# Mutating a helical minibinder against phosphoribosyl-AMP cyclohydrolase

A tryptophan, flanked in sequence by lysines and arginines, marked the site addressed on phosphoribosyl-AMP cyclohydrolase, a histidine biosynthesis enzyme from Syntrophotalea carbinolica. The binder was an 85-residue miniprotein that met this surface with two helices.

Target sequence: MIQIDFEKMGGLVPAIIQDYQTNEVLMVAFIDEKALKLTLETGKTWLFSRSRNKHWMKGEQSGNTQEVQEVYTDCDADALVIKVKQNGGAACHTGNRSCFYVRWEDGAWVEHSEPLFDPDEVYKK

Starting binder: GGGGEEAEEEEEELEAMINMLNWMLDQIDDIFNRLDRREIPAEESGNEEEIAFIRAAQRFYIAMEARLFIIKAAVEEELREVQNQ

Backbone model:
């Protein structure tokens, strides 16, 4: 039986959060065993903050949650891919759909996509 | 009348404040995710300067998070009062 190897990084594994339709990588986070259990049980991504000793659901305050569609682990069972339906459009605090919006291009790091919203205007409706 | 319009405006203002606070609280969770991600390799390499910076940032955001929840609770109470008039 495959068991996820939480021991390698002090009880944590890295998780890559990916858009379930486009396969766009949205963000990277850390998950402990309880956060993985919560993720599987609730169908929403739950993560672990080591510095706060706190489990948290991505987007729980605003409702911009990530609905779990598929979960994968790698051959060593020490990393996860979680495919999600991202509510709210942006997975990154910068307002971009993905935290991976800077691309290596012709010898330089260049912004590849624009924010979906201006963070300073999020509360205006 | 006019009383309904004033209560509706106040309700909308309080709801907008709550939406902003919720967005800020979600941002803080994401900031901790990035800080925790930086902390692991800093600890493994013994980079004391980086560890000190990360710990100071964590203390700042812990205090900010606590304060924002207090403010949110106060705004939510005011909203309930407006809605129950």
């Amino acid at each position: 039986m495959i068991q996820i190897d939480f021991e390698k990084m002090g009880g944590l594994v890295p998780a890559i959060i990916q858009d379930y339709q486009t396969n766009e990588v949205l963000m990277v986070a850390f998950i402990d065993e309880k956060a993985l259990k919560l993720t599987l049980e609730t169908g929403k991504t739950w993560l672990f903050s080591r510095s706060r000793n706190k489990h948290w659901m991505k987007g729980e305050q605003s409702g911009n949650t990530q609905e779990v569609q598929e979960v994968y682990t790698d051959c060593d069972a020490d990393a996860l891919v979680i495919k999600v339906k991202q509510n709210g459009g942006a997975a990154c605090h910068t307002g971009n759909r993905s935290c991976f919006y800077v691309r290596w291009e012709d010898g330089a790091w260049v912004e590849h996509s624009e924010p979906l919203f201006d963070p300073d205007e999020v509360y205006k409706k | 009348g006019g009383g309904g319009e004033e209560a509706e405006e106040e309700e909308e203002e309080l709801e907008a404040m709550i939406n902003m606070l919720n967005w800020m609280l979600d941002q803080i969770d994401d900031i901790f995710n990035r800080l925790d991600r930086r902390e692991i390799p800093a600890e493994e390499s013994g980079n004391e300067e980086e560890i000190a910076f990360i710990r100071a940032a964590q203390r700042f955001y812990i205090a900010m998070e606590a304060r924002l929840f207090i403010i949110k609770a106060a705004v939510e109470e005011e909203l309930r009062e407006v809605q129950n008039q």

All structures and changes in binding came from computation, and none was measured. Each candidate was compared with the parent, the best design up to that point. Mutations were always in the binder.

## Gln27 to Met, Asp30 to Pro, Glu39 to Arg

On the first helix, Gln27 and Asp30 lay against the target's His93, and Asp30 formed a salt bridge with its Lys58. Glu39 grazed target Arg50 and Ser51.

The predicted verdict was greatly reduced binding, with no reliable placement on the target. Proline lacks both the charge and the amide hydrogen of aspartate, so it may have cost the salt bridge and distorted the helix.

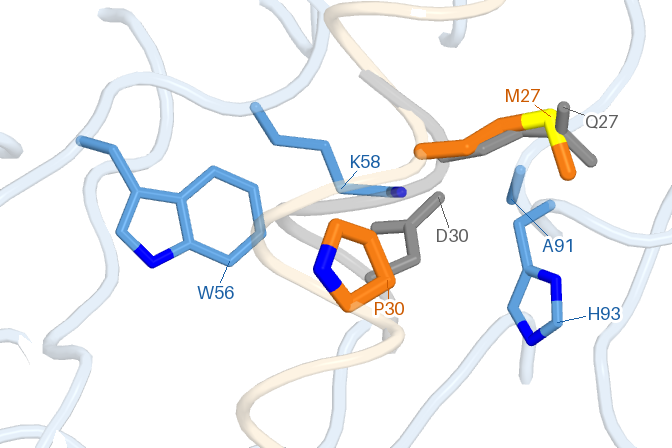
Asp30 to Pro and Gln27 to Met near target Trp56, Lys58 and His93, with old side chains gray, new ones orange and target residues blue. Here and below, any dashes link polar atoms that lie close in one sampled model; the text goes by what most predictions agree on, which may be fewer bonds.

## Asp26 to Phe, Glu39 to Leu, Gln58 to Met

Asp26, on the first helix, hydrogen-bonded to the backbone of target Gln61 and Ser62 and to the Ser62 side chain. Glu39 was peripheral, and Gln58, on the second helix, touched target Ser51.

Given these mutations, the binder was expected to bind far worse, and its position became uncertain. A phenyl ring cannot replace a carboxylate's hydrogen bonds, a plausible cause.

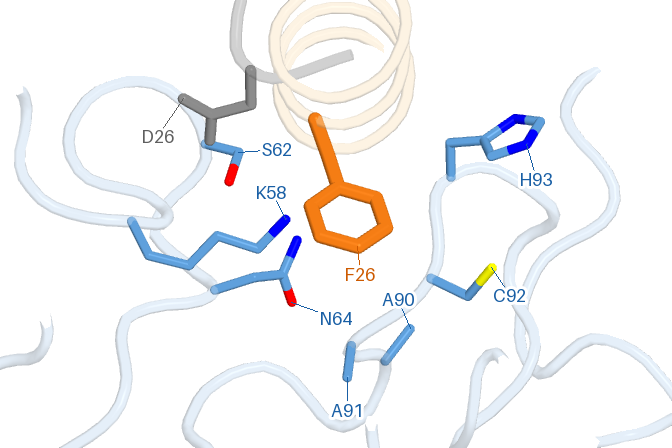
Asp26 to Phe near target Lys58, Ser62 and His93.

## Asn22 to Ser, Arg34 to His, Arg37 to Met

Along the first helix, Asn22 hydrogen-bonded to the target's Gln61 backbone, Arg34 touched its His93, and Arg37 lay against its Phe30.

This candidate was annotated as affinity-enhancing in the prediction and became the parent. Ser22 kept the hydrogen bond, His34 only brushed His93, and Met37 reached target Val28 as well as Phe30. Methionine probably suited that nonpolar patch, and shedding arginines may have helped beside a basic surface, but no mutation was tested alone.

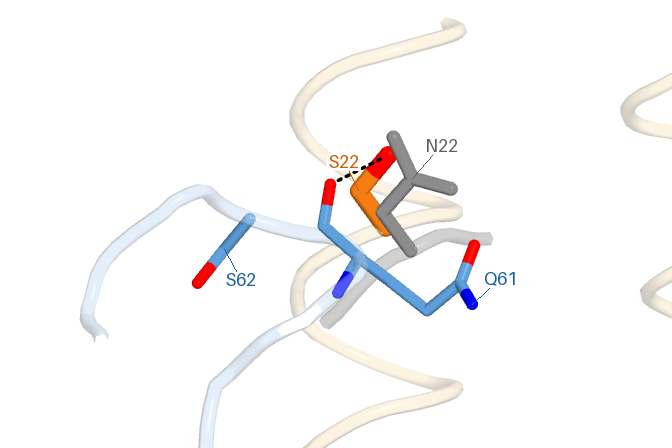
Asn22 to Ser beside target Gln61 and Ser62.

## Ser22 to Asn, Phe32 to Tyr, Met37 to Gly

Ser22 bonded to the target's Gln61 backbone, Phe32 rested on its Ser51 and Arg52, and Met37 covered its Val28 and Phe30.

The computed verdict was much weaker binding. Asn22 and Tyr32 kept their predecessors' contacts, whereas Gly37 scarcely reached Phe30. Glycine seemed the likeliest cause, since it uncovers the patch and favors helices poorly.

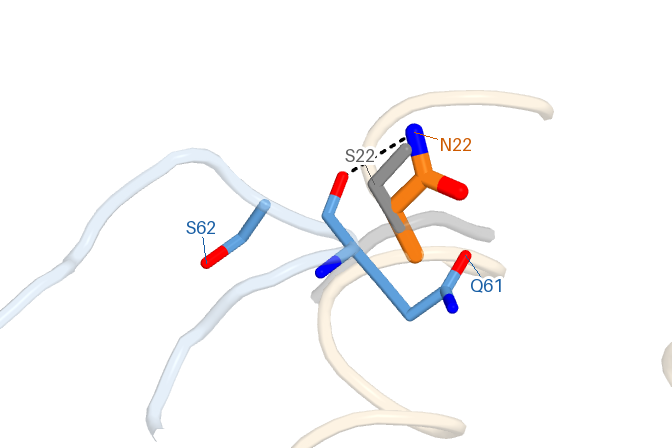
Ser22 to Asn beside target Gln61 and Ser62.

## Asp26 to Met, Ile40 to Thr

Asp26 held the target's Gln61 and Ser62 through hydrogen bonds, and Ile40, farther along the first helix, touched target Phe30.

With this pair, the binder was predicted to bind far worse, and no dependable complex emerged. Methionine is a poor hydrogen-bond partner and threonine offers less nonpolar surface, so either could have contributed.

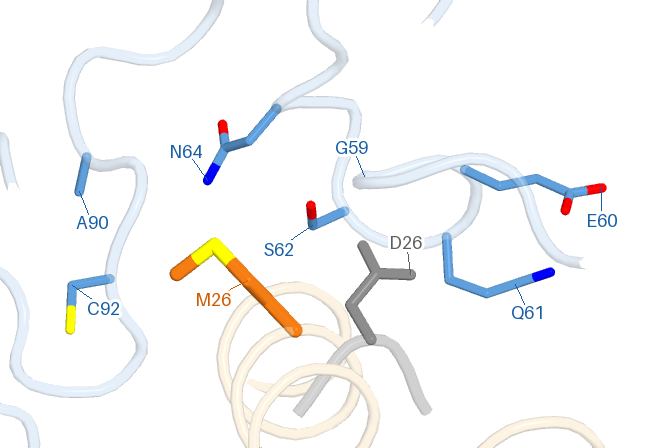
Asp26 to Met near target Gly59, Gln61 and Ser62.

## Glu39 to Asp, Glu65 to Leu

In this parent, Glu39 formed a salt bridge with target Arg50. Glu65, on the second helix, bridged to target Arg52 and Lys54.

The prediction marked the candidate as strongly affinity-lowering. Asp39 preserved its salt bridge, but Leu65 only skimmed Arg52. Leaving those basic residues without their acidic partner was the probable cost.

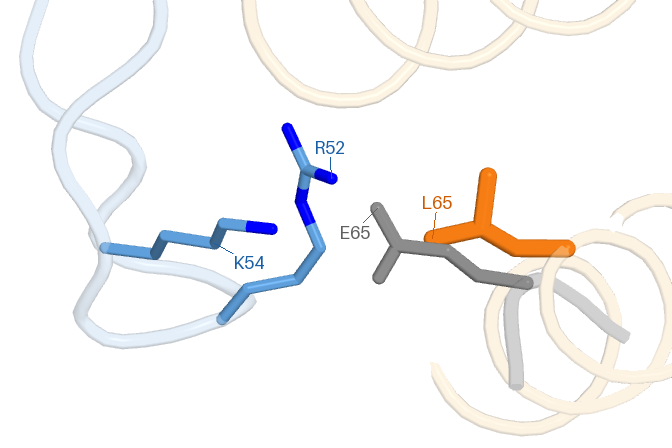
Glu65 to Leu beside target Arg52 and Lys54.

## Ser22 to Tyr, Phe32 to Ile, Glu65 to Asp

Ser22 bonded to the target's Gln61 backbone, Phe32 covered its Ser51 and Arg52, and Glu65 paired with its Arg52 and Lys54.

The modelled verdict was reduced binding. Tyr22 lost the hydrogen bond, Ile32 touched only Arg52, and Asp65 made no lasting contact. Aspartate is one carbon shorter than glutamate, which suggested that reach mattered alongside charge.

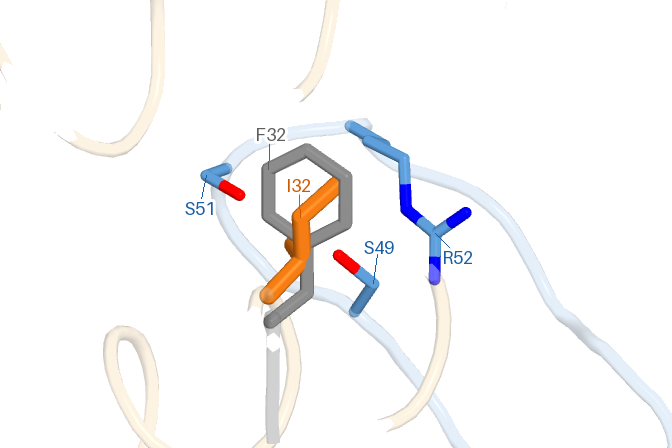
Phe32 to Ile near target Ser49, Ser51 and Arg52.

## Asp26 to Gln, Ile40 to Tyr

Asp26 was hydrogen-bonded to target Gln61 and Ser62, while Ile40 leaned on target Phe30.

So mutated, the binder was expected to bind much worse. Gln26 bonded to the target's Gly59 backbone instead, and Tyr40 left Phe30 and just grazed Arg50. Binder Ser22 and Lys72 also lost contacts with Gln61. A longer, neutral amide apparently could not stand in for aspartate, though the tyrosine may have shared the blame.

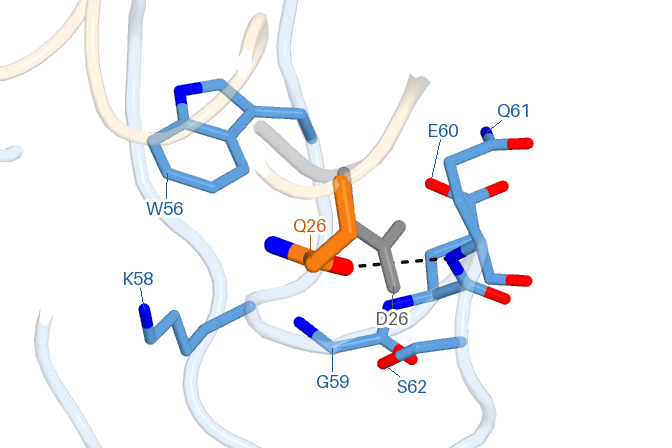
Asp26 to Gln near target Gly59, Gln61 and Ser62.

## Glu43 to Asp, Glu65 to Gln, Phe69 to Val

Glu43, late in the first helix, paired with target Arg50. On the second helix, Glu65 paired with target Arg52 and Lys54, and Phe69 touched target Gln61.

The candidate was predicted to be affinity-lowering. Asp43 kept its salt bridge, Gln65 managed only a hydrogen bond to Arg52, and Val69 fell out of contact. Glutamine has glutamate's length, so reach without charge seemed insufficient, although the lost ring may also have mattered.

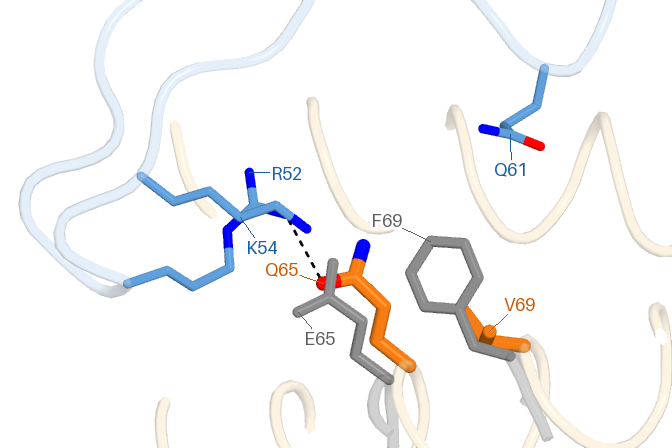
Glu65 to Gln and Phe69 to Val near target Arg52, Lys54 and Gln61.

## Ser22 to Pro, Asn33 to Asp, Glu65 to Met

Ser22 bonded to target Gln61, and Glu65 to target Arg52 and Lys54. Asn33, on the first helix, hydrogen-bonded to the target's Val28 backbone and nestled against its Ala29 and Trp56.

The predicted verdict was sharply reduced binding, without a trustworthy pose. Each mutation was suspect: proline disrupts helices, aspartate lacks asparagine's hydrogen-bond donor, and methionine carries no charge.

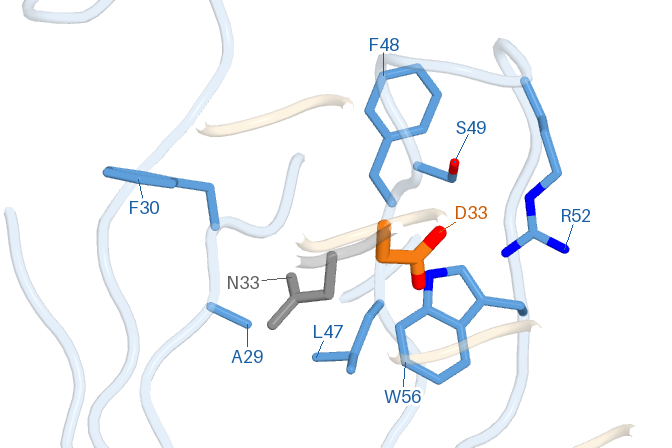
Asn33 to Asp, laid onto the parent's pose, near target Ala29, Phe30 and Trp56.

## Ile40 to Lys, Glu65 to Ile

Ile40 touched the target's Phe30, and Glu65 engaged its Arg52 and Lys54.

Given both mutations, the binder was computed to bind far worse and could not be placed reliably. Ile65 could form no salt bridges, and Lys40 would probably have brought positive charge near target Arg50.

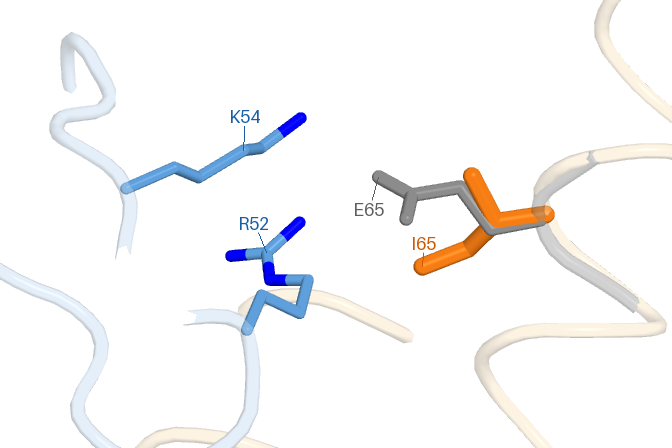
Glu65 to Ile, laid onto the parent's pose, beside target Arg52 and Lys54.

## Asp29 to Ala, Asp30 to Gly, Glu48 to Lys

On the first helix, Asp29 paired with target Arg52 and touched Trp56, while Asp30 paired with target Lys58 and touched His93. Glu48, on the second helix, had no regular partner.

The model annotated this candidate as affinity-lowering. Ala29 still met Trp56, Gly30 hardly reached the target, and Lys48 stayed clear. The lost salt bridges offered the simplest explanation.

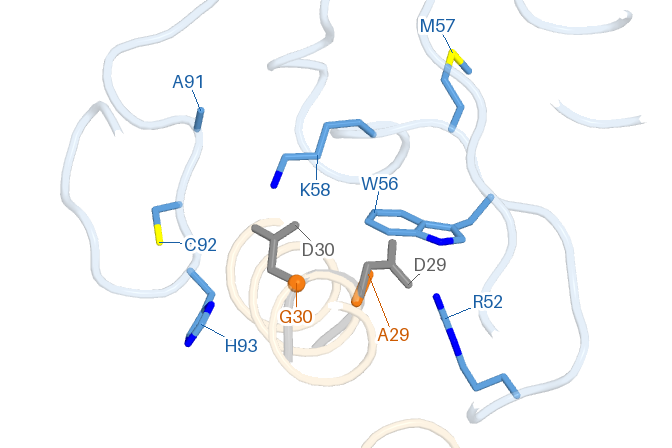
Asp30 to Gly and Asp29 to Ala near target Arg52, Trp56, Lys58 and His93.

## Asp30 to Thr, Phe32 to Asp

Asp30 was the partner of target Lys58, and Phe32 lay over target Ser51 and Arg52.

The computed verdict was weaker binding. Thr30 hydrogen-bonded to Lys58, and Asp32 bonded to target Ser49 and Ser51 and formed a salt bridge with Arg52. However, binder Asp36 and Gln58 lost their hydrogen bonds to Ser51. The new acid may have displaced existing partners while position 30 gave up its charge.

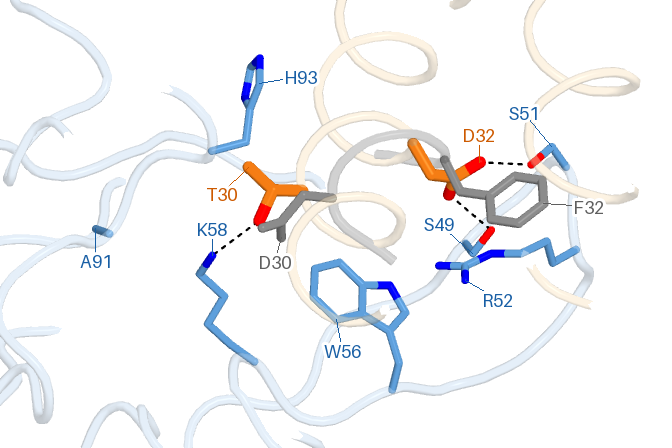
Asp30 to Thr and Phe32 to Asp near target Ser49, Ser51, Arg52 and Lys58.

## Gln27 to Glu, Phe32 to Val, Glu39 to Gln

Gln27 touched the target's His93, Phe32 its Ser51 and Arg52, and Glu39 paired with its Arg50.

With these mutations, the binder was expected to bind about as before, and the parent stayed. Glu27 kept His93, Val32 kept Arg52, and Gln39 merely brushed Arg50. Neither the ring at 32 nor the charge at 39 appeared essential, though new contacts, such as binder Asp36 with target Ser49, may have compensated.

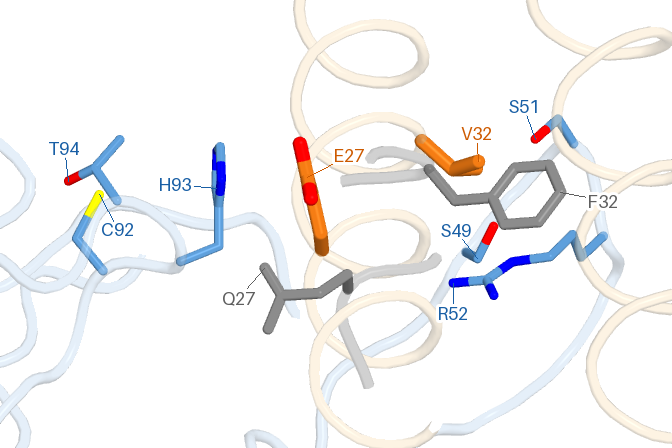
Phe32 to Val and Gln27 to Glu near target Ser51, Arg52 and His93.

## Leu25 to Val, Glu39 to Ala, Gln58 to Arg

Leu25, on the first helix, touched target Gln61. Glu39 paired with target Arg50, and Gln58 hydrogen-bonded to target Ser51.

This candidate was predicted to be strongly affinity-lowering. Val25 and Arg58 kept the old contacts, but Arg58 stood close to Arg50, which Ala39 scarcely reached. Repulsion between the arginines, with less acid nearby to offset it, was a likely contributor.

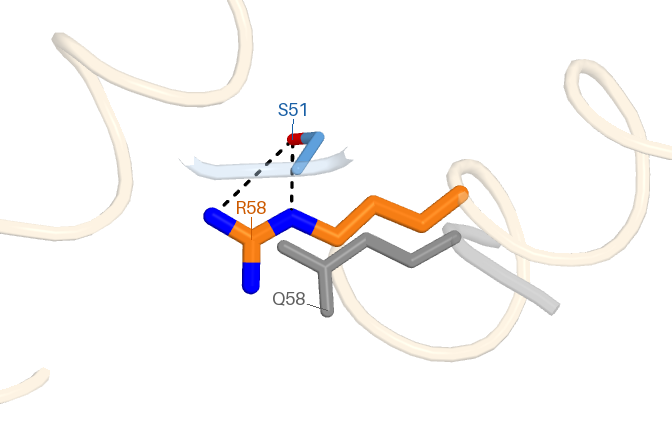
Gln58 to Arg beside target Ser51.

## Glu39 to Trp, Ile40 to Phe

Glu39 formed a salt bridge with target Arg50, and Ile40 touched target Phe30.

The predicted verdict was improved binding, and this candidate became the parent. Trp39 lay against Arg50, while Phe40 reached target Met9, Leu12, Phe30 and Arg50. Aromatic rings pair well with arginine, and broader nonpolar burial probably helped, though the mutations were not separated. Tyr40 had missed this patch, perhaps because of its hydroxyl or the accompanying loss of Asp26.

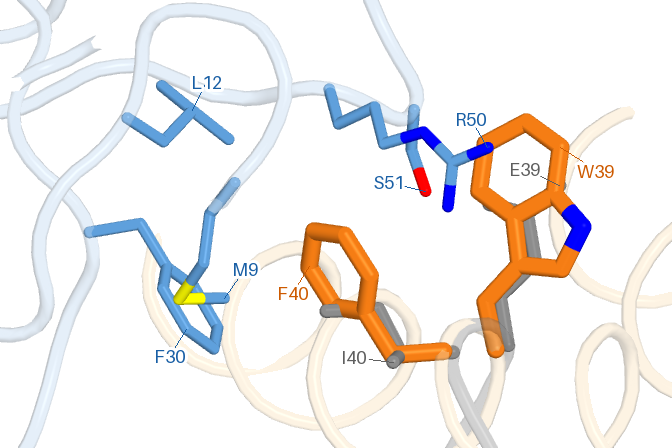
Ile40 to Phe and Glu39 to Trp near target Met9, Leu12, Phe30 and Arg50.

## Phe32 to Leu, Glu65 to Ala, Lys72 to Gly

Phe32 rested on target Ser51 and Arg52. On the second helix, Glu65 bridged to target Arg52 and Lys54, and Lys72 hydrogen-bonded to target Gln61.

Given this set, the binder was expected to bind far worse, with no credible pose. Since valine had been tolerated at 32, the loss of the second helix's polar contacts was the likelier cause.

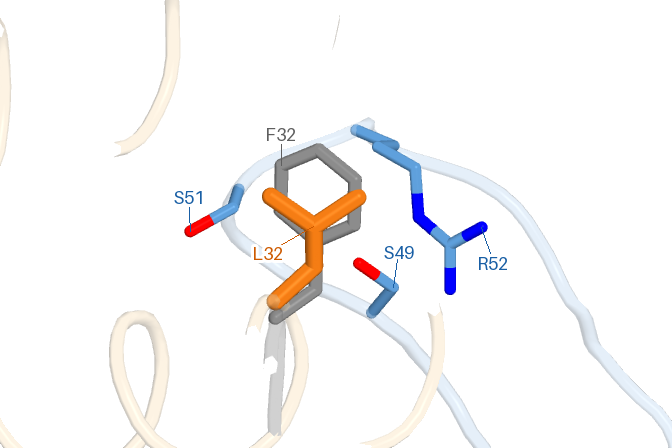
Phe32 to Leu, laid onto the parent's pose, near target Ser49, Ser51 and Arg52.

## The final design

The best design carried Asn22 to Ser, Arg34 to His, Arg37 to Met, Glu39 to Trp and Ile40 to Phe. It was predicted to bind far better than the start, with a confidently modelled interface.

Final binder: GGGGEEAEEEEEELEAMINMLSWMLDQIDDIFNHLDMRWFPAEESGNEEEIAFIRAAQRFYIAMEARLFIIKAAVEEELREVQNQ

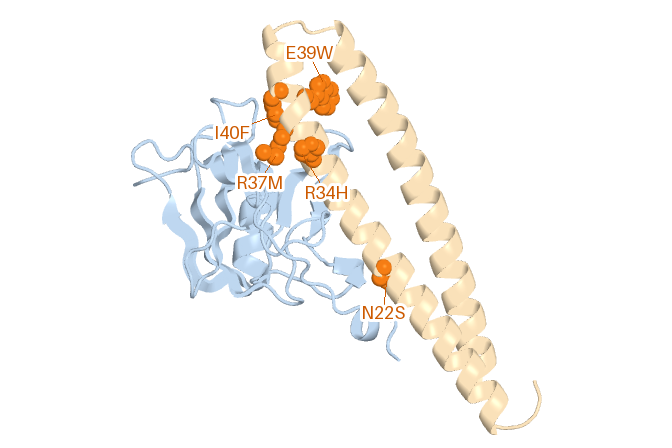
The final complex, with the target pale blue, the binder pale orange and side chains that differ from the start as orange spheres.

## What this target wanted

The predictions favored a polar core of contacts: binder Asp26 against target Gln61 and Ser62, and Glu65 with the charge and length to reach target Arg52 and Lys54. Every candidate replacing either fared worse, though always alongside other mutations. Binder Asp29 and Asp30 supplied further salt bridges, while Asn33 and the never-mutated Asp36 hydrogen-bonded to the target's backbone.

Beside that core, the predictions favored nonpolar bulk: Met37 over target Val28 and Phe30, Phe40 against target Met9, Leu12 and Phe30, and Trp39 on target Arg50. Binder positions 27 and 32 allowed some variation. The predictions disfavored candidates that put proline or glycine in the helices, removed the central acids, or added positive charge near target Arg50.